The target is a LysR family transcriptional regulator from Corynebacterium glutamicum, and the sequence used here may cover just one of its domains. The site is mostly helical. Glu9, Val12, Ala13, Asp16 and Cys17 form one stretch, followed by Arg18 in a loop, then Glu22, Gln25 and Ala26. Further along the chain, Arg71, Leu74, Glu75 and Asp78 complete the surface.

Target sequence: MSIDLRNIELLVAAVDCRSITEGAQAVGLSLSAASSRITALEKKHGVSLLQRLRSGVVPTEAGEVVLIQSRRLLEQADLLTSAFQQHQKRTSNW

The binder is a nanobody of 114 residues, numbered sequentially rather than by an antibody scheme.

Starting sequence: QVQLVESGGGLVQVGGSLRLSCVVSGSINPGGTMGWYRQAPGKRREMVADIIYSGSANYAGSVKGRFTISRDNAKKTSYLQMNNVKPEDTGVYYCRLIFLRDYWGQGTQVTVSS

Backbone model:
Amino acid sequence: MSIDLRNIELLVAAVDCRSITEGAQAVGLSLSAASSRITALEKKHGVSLLQRLRSGVVPTEAGEVVLIQSRRLLEQADLLTSAFQQHQKRTSNW
Amino acid sequence: QVQLVESGGGLVQVGGSLRLSCVVSGSINPGGTMGWYRQAPGKRREMVADIIYSGSANYAGSVKGRFTISRDNAKKTSYLQMNNVKPEDTGVYYCRLIFLRDYWGQGTQVTVSS
């Protein structure tokens, strides 16, 4: 099972904005690309993650559990990036 | 490096007004929910107000009608307008951003004097 961090960021952004449209914009995707990625994520794992309400987009029960782990994953990715930066010289060839 | 920096705290007389600001620094364009929380000495941190990306705001019952939250996305800033302040509004006010991660500011003191 593979996890794509870009799809995880999109999922979290959509929930945080309560809107797939605004979440897509926040991560630099078109609405159609964001909708396709969320649908594909749900299909790949066989779970419904988001539901539409009159007040906006919210996570399902499964989506809430996934969201908690998704935020932890993003935090760990940030720590990894920091580790690379801490061990780089002030000028790097690559 | 994302930081939330509160400003505008200080002394205010009962019945007066104060405006708090929270600026999100760094290369992030903040979406999501921005909020204000407060903590009085000996009490737990409590929600005061929040505002989701679409502009819908929620308030604690104790501040409804007196406080107004707003956001300016171009300036990456949220504001808490505090009107008709009461002694029970005294405490440290924290800015919060829920966007991809959960970010907190360092807090700014508000003291309501009689």

All structures and outcomes here are computed, and none reflects a measured affinity. In the starting model, the nanobody's CDR2 places Ile52 against the target's Arg18, and Tyr53 against Cys17 and Glu22. CDR3 contributes Phe99, Leu100 and Arg101, which reach from the target's Glu9 and Ala26 across to Asp78. Each variant is compared with its parent, the best design up to that point. Mutations always refer to the nanobody.

For the L100Y variant, the predicted binding affinity declines. In the parent, this CDR3 leucine rests on the target's Glu9, Val12 and Ala13, while its backbone hydrogen-bonds to Asp16. With tyrosine, the nanobody cannot be placed reliably. The longer, rigid ring may be a poor fit for this patch, and Leu100 stays.

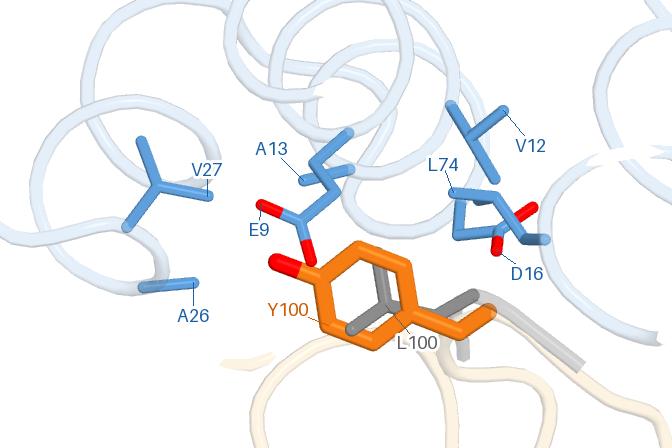
L100Y near the target's Glu9, Val12, Ala13 and Asp16, with the old side chain in gray, the new one in orange and target residues in blue. These views use one predicted model apiece and draw its polar contacts as dashes; the discussion ignores those that don't recur across predictions.

L100N appears unfavorable to predicted binding, and it too leaves the pose uncertain. Asparagine is close to leucine in size, but its polar amide is a poor partner for the target's Val12 and Ala13. Together with the tyrosine result, this suggests that both shape and hydrophobicity matter at position 100. The parent is kept.

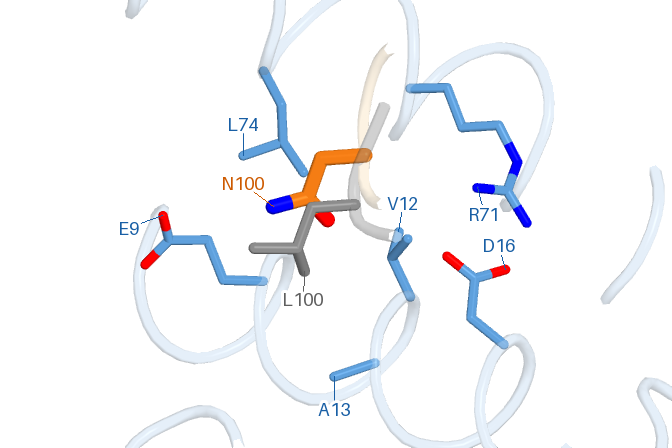
L100N with the target's Glu9, Val12, Ala13 and Asp16.

The computed outcome of I98G is essentially no change in engagement of the target. Ile98, in CDR3, only grazes the target's Asp16 and Arg71, so there may be little to lose by removing its side chain. The glycine variant has no dependable pose, however, which makes the tie hard to interpret. It is not carried forward.

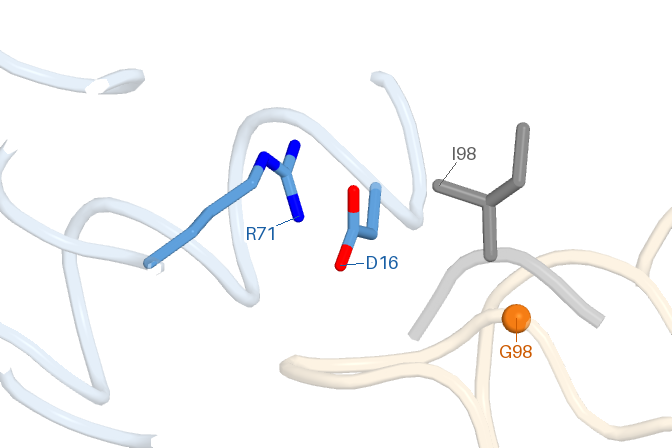
I98G beside the target's Asp16 and Arg71.

With G31F and I98L together, the predicted affinity improves. Gly31 in CDR1 only brushes the target's Cys17, whereas phenylalanine lays a ring against Ala26. Leu98 settles onto Asp16 and Arg71, which isoleucine hardly reached.

Elsewhere, the nanobody's Thr33 gains a hydrogen bond to the backbone of Asp16, its Asp50 forms a salt bridge with Arg18, and its Tyr53 eases away from Glu22. The interface seems to have shifted as a whole, and this variant alone cannot divide the credit between the mutations. Both go into the new parent.

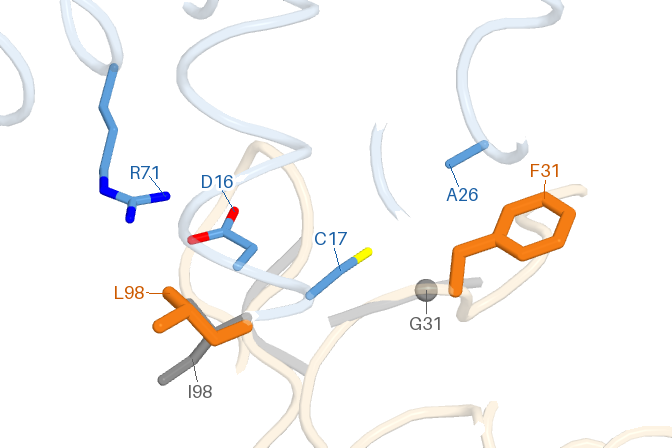
G31F and I98L with the target's Asp16, Cys17, Ala26 and Arg71.

D50Q looks strongly unfavorable to binding in the model. Asp50, in CDR2, supplies the negative charge that pairs with the target's Arg18. Glutamine is neutral and longer, and with it no reliable pose emerges. Losing the salt bridge is the likely cause, so the aspartate remains.

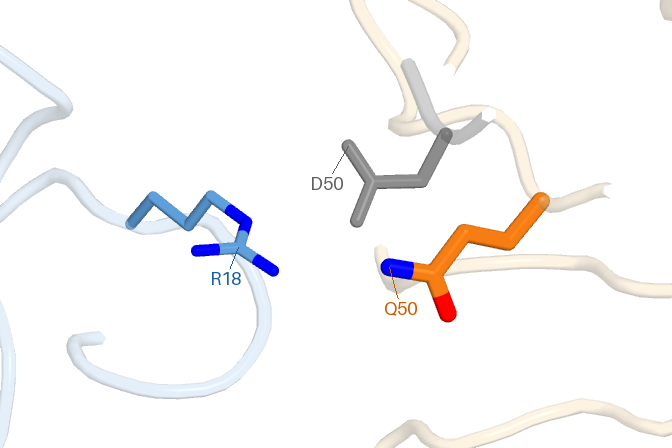
D50Q next to the target's Arg18.

The expected outcome of combining G32R and T33H is a large loss of engagement. In the parent, Gly32 just skims the target's Asp16 and Cys17, while Thr33 hydrogen-bonds to the backbone of Asp16 through both its own backbone and its side chain. Such a close approach probably leaves little room for larger residues. The variant's pose is uncertain, and the damage cannot be assigned to either mutation alone. Both are dropped.

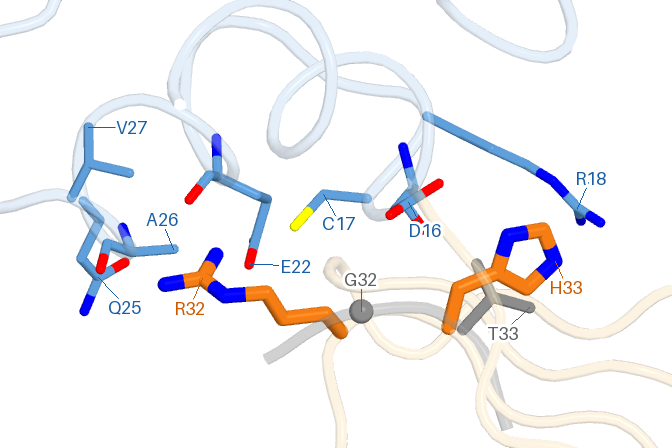
G32R and T33H, laid onto the parent's pose, near the target's Asp16, Cys17, Arg18 and Glu22.

For the L98G variant, the predicted affinity falls sharply. Glycine removes the side chain that lies against the target's Asp16 and Arg71, makes the loop more flexible, and leaves no trustworthy pose. The same residue made little difference in the starting design, but this parent has more packing at position 98 to lose. Leu98 is retained.

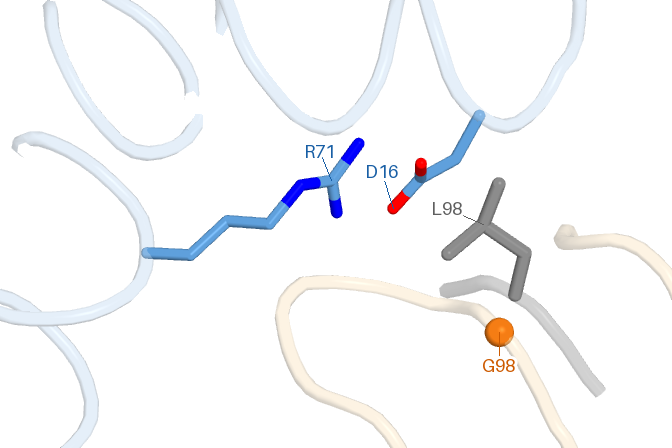
L98G with the target's Asp16 and Arg71.

I52V, placed in the parent, is predicted to favor binding. Isoleucine and valine both sit against the target's Arg18, so the contacts do not explain the gain. One possibility is that a side chain shorter by one carbon fits more comfortably beside the arginine as it pairs with the nanobody's Asp50. This variant becomes the parent.

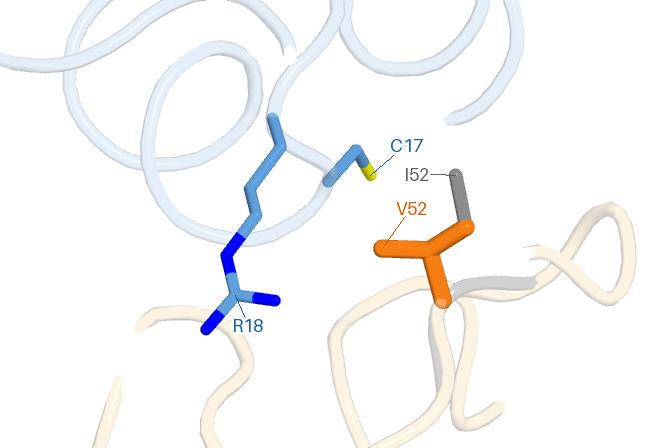
I52V beside the target's Cys17 and Arg18.

For L98N with L100I, the modelled result is a heavy loss of engagement. The parent's leucines cover the target's Asp16 and Arg71 from position 98, and Glu9, Val12 and Ala13 from position 100. One becomes polar, the other branches closer to the backbone, and the nanobody no longer finds a convincing pose. Either change could be responsible, and neither is kept.

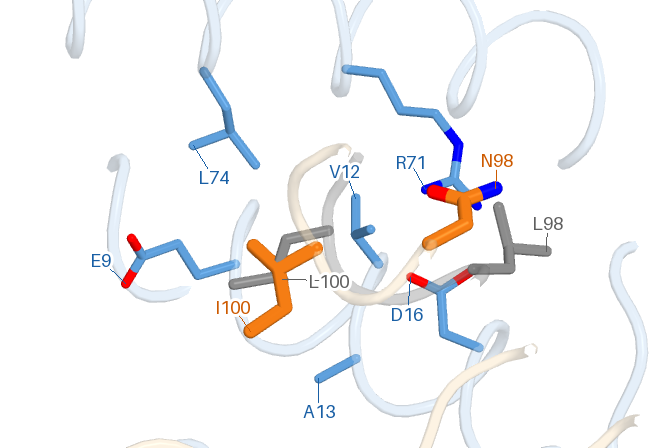
L98N and L100I with the target's Glu9, Val12, Ala13, Asp16 and Arg71.

When L98I restores the original residue, the computed affinity declines. Isoleucine still lies against the target's Asp16 but loses contact with Arg71. The two side chains are isomers, which points to shape: leucine branches further from the backbone and seems to fit this spot better. This reversal shows that leucine helps the prediction in its own right, and it stays.

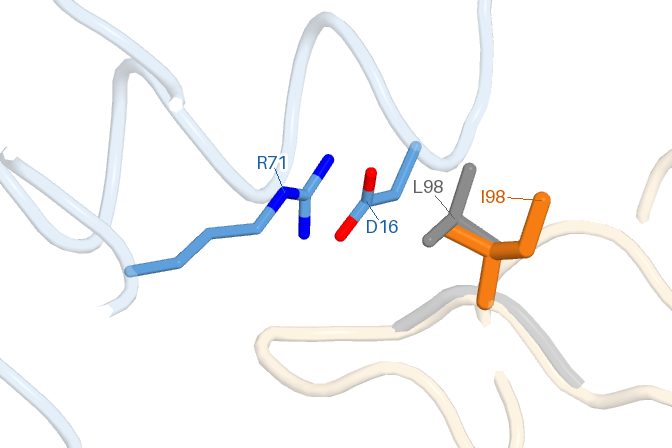
L98I near the target's Asp16 and Arg71.

Y53F seems inconsequential for predicted binding. By now Tyr53 makes only glancing contact with the target's Glu22, and phenylalanine does the same, so the hydroxyl appears to add little. The nanobody's Leu98 also slips off Arg71 at no evident cost, a sign that this contact is not the whole reason leucine does well. The parent is unchanged.

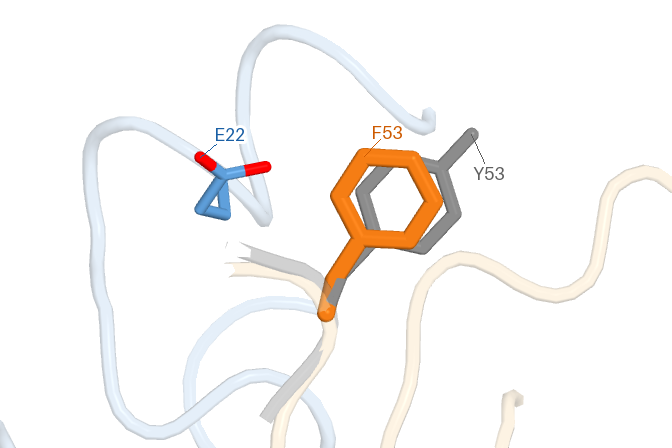
Y53F beside the target's Glu22.

The predicted outcome of G32T is a large loss. Threonine makes no lasting contact where glycine skimmed the target's Asp16 and Cys17, and the disturbance spreads. The nanobody's Thr33 loses its backbone-to-backbone hydrogen bond with Asp16, Leu98 leaves Arg71, and Arg101 loses its hydrogen bond to the backbone of Leu74.

A new hydrogen bond from the nanobody's Asn29 to the backbone of Ala26 does not compensate. Glycine probably lets CDR1 take a shape, or approach to a distance, that a side chain would prevent. Gly32 is kept.

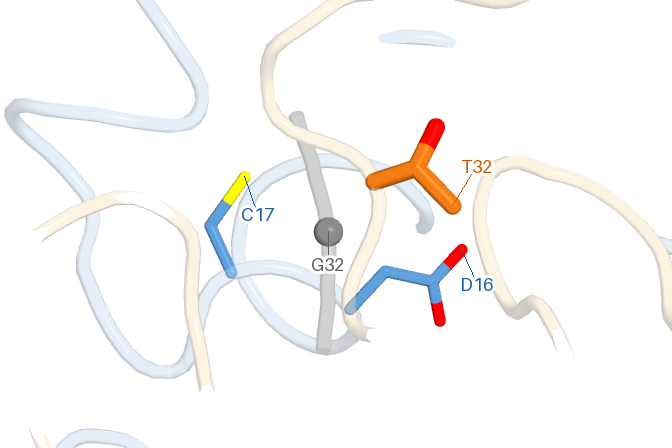
G32T with the target's Asp16 and Cys17.

For the F31G variant, the expected affinity drops. Removing the ring ends the packing on the target's Ala26, and the nanobody's Leu100 also loses touch with Val12. Phe31 may therefore help seat the binder beyond its own patch. Both mutations of the earlier G31F and I98L pair have now proved useful in the model when reversed singly, and the parent stands.

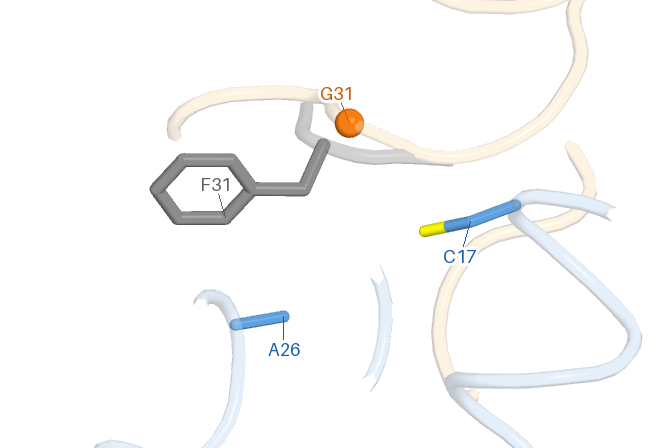
F31G near the target's Cys17 and Ala26.

F31V together with L98V appears highly unfavorable to modelled binding. Val31 keeps contact with the target's Ala26 and adds Cys17, while Val98 holds on to Asp16 but falls short of Arg71. Both side chains are still hydrophobic, so reduced size and altered shape are plausible causes, although their separate effects are unknown. The pair is discarded.

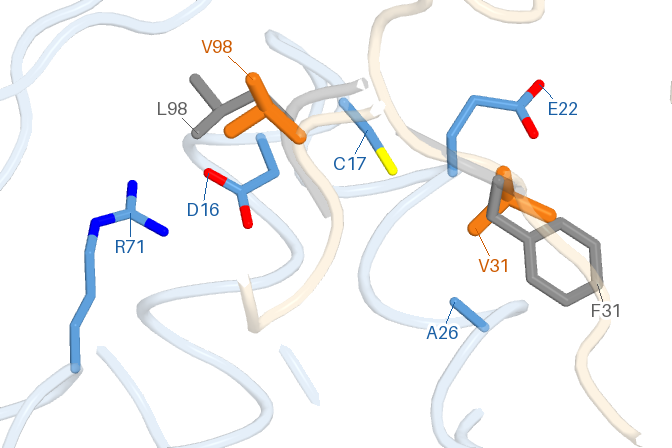
F31V and L98V with the target's Asp16, Cys17, Ala26 and Arg71.

T33R brings a steep loss in predicted engagement. An arginine near the target's Asp16 might sound attractive, but Thr33 bonds to that residue's backbone rather than its charged side chain. That calls for a short polar group at close range. Arginine is much longer, could also be repelled by the target's Arg18, and yields no reliable pose. Thr33 remains.

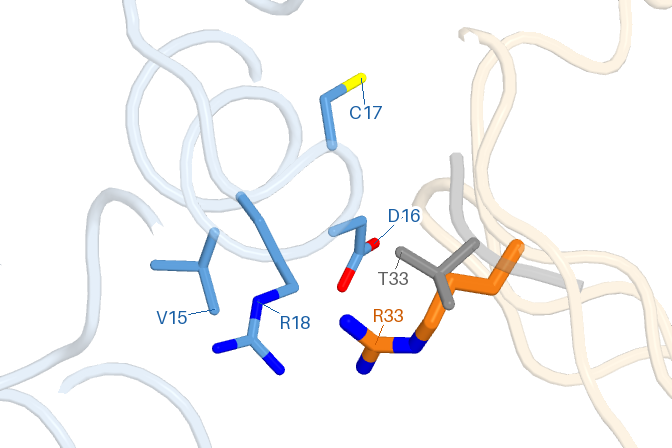
T33R beside the target's Asp16, Cys17 and Arg18.

With F99R, the computed affinity declines greatly. Phe99, in CDR3, covers the target's Ala13 and Ala26, whose methyl groups suit a hydrophobic ring and offer nothing to balance a charge. The arginine variant cannot be positioned with confidence, probably because it trades this packing for a group that prefers water. The phenylalanine is retained.

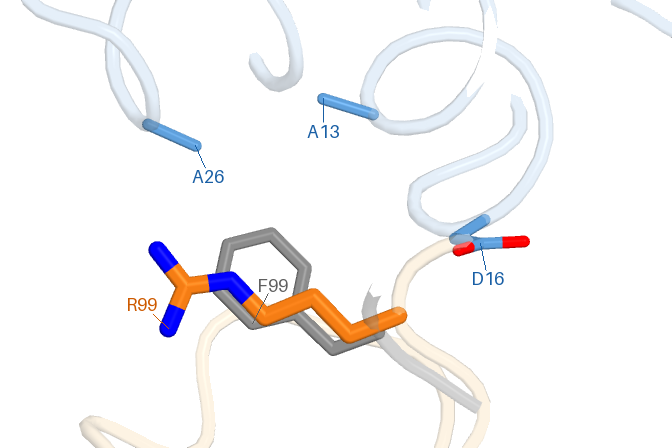
F99R, laid onto the parent's pose, with the target's Ala13, Asp16 and Ala26.

It seems that F31I is unfavorable to predicted binding. Isoleucine touches the target's Cys17 and Gln25 as well as Ala26, and the nanobody's Tyr53 returns to Glu22. As with glycine at position 31, though, Leu100 loses its contact with Val12. Touching more residues is no guarantee of a better fit, and the flat ring may position the neighboring loops better. Phe31 stays.

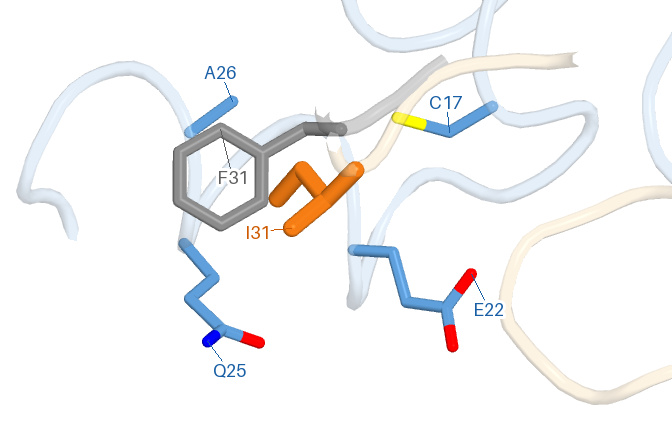
F31I with the target's Cys17, Glu22, Gln25 and Ala26.

The modelled outcome of R101K is an improvement in engagement. Arg101 lies along the target's Leu74, Glu75 and Asp78, hydrogen-bonds to the backbone of Leu74 and forms a salt bridge with Asp78. Lysine keeps the salt bridge and the packing on Glu75 while giving up the rest.

Meanwhile, the backbone of the nanobody's Leu100 gains a hydrogen bond to Arg71, and Leu98 no longer packs on that residue. The slimmer lysine may let CDR3 settle differently without sacrificing the charge pair. This variant becomes the parent.

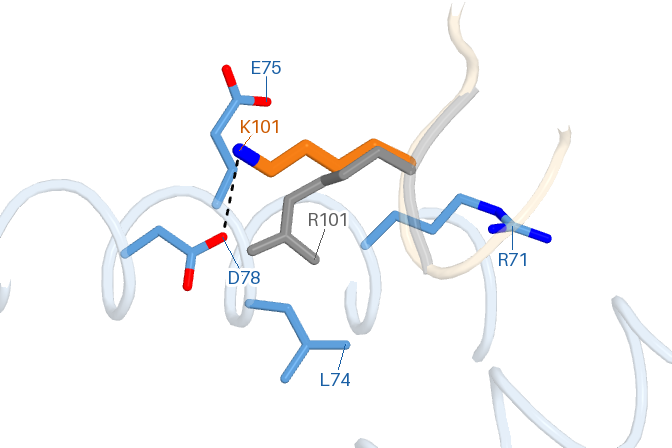
R101K with the target's Arg71, Leu74, Glu75 and Asp78.

For the Y53N variant, the predicted affinity holds steady. Asparagine forms a hydrogen bond with the target's Glu22, which tyrosine scarcely touches. A bond at the edge of an interface may do little more than replace one with water, which would explain the lack of gain. Tyr53 is kept.

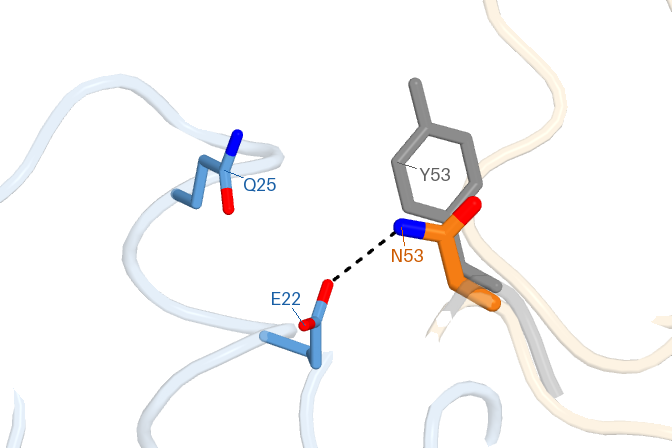
Y53N near the target's Glu22 and Gln25.

The best design overall carries G31F, I52V, I98L and R101K. It is predicted to engage the target far better than the starting nanobody, although confidence in its modelled interface is only moderate.

Final sequence: QVQLVESGGGLVQVGGSLRLSCVVSGSINPFGTMGWYRQAPGKRREMVADIVYSGSANYAGSVKGRFTISRDNAKKTSYLQMNNVKPEDTGVYYCRLLFLKDYWGQGTQVTVSS

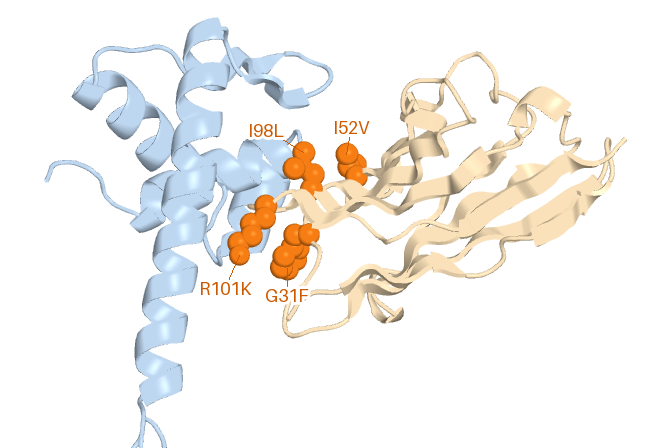
The whole final complex, with the target in pale blue, the nanobody in pale orange and the side chains that differ from the start as orange spheres.

Against this target, the predictions favor well-shaped hydrophobic side chains over the helical surface. The nanobody's Leu100 covers Glu9, Val12 and Ala13, its Phe99 covers Ala13 and Ala26, and its Phe31 lies on Gln25 and Ala26. Leu98 rests on Asp16, where it does better than isoleucine. Shrinking these side chains tends to cost predicted affinity, as does putting tyrosine or asparagine at position 100 or arginine at position 99.

The target's Asp16 is the center of the modelled hydrogen bonding, with Thr33 holding its backbone and the backbone of Leu100 bonding to both it and Arg71. The predictions favor glycine at position 32 and a short polar threonine at position 33, and added bulk at either is best avoided.

Charge pairs complete the modelled interface. The target's Arg18 is best served by aspartate at position 50 with a compact valine at position 52, and its Asp78 by a positive residue at position 101, where lysine is preferred to arginine. Position 53, facing Glu22, is the tolerant one: tyrosine, phenylalanine and asparagine are all predicted to bind about equally well.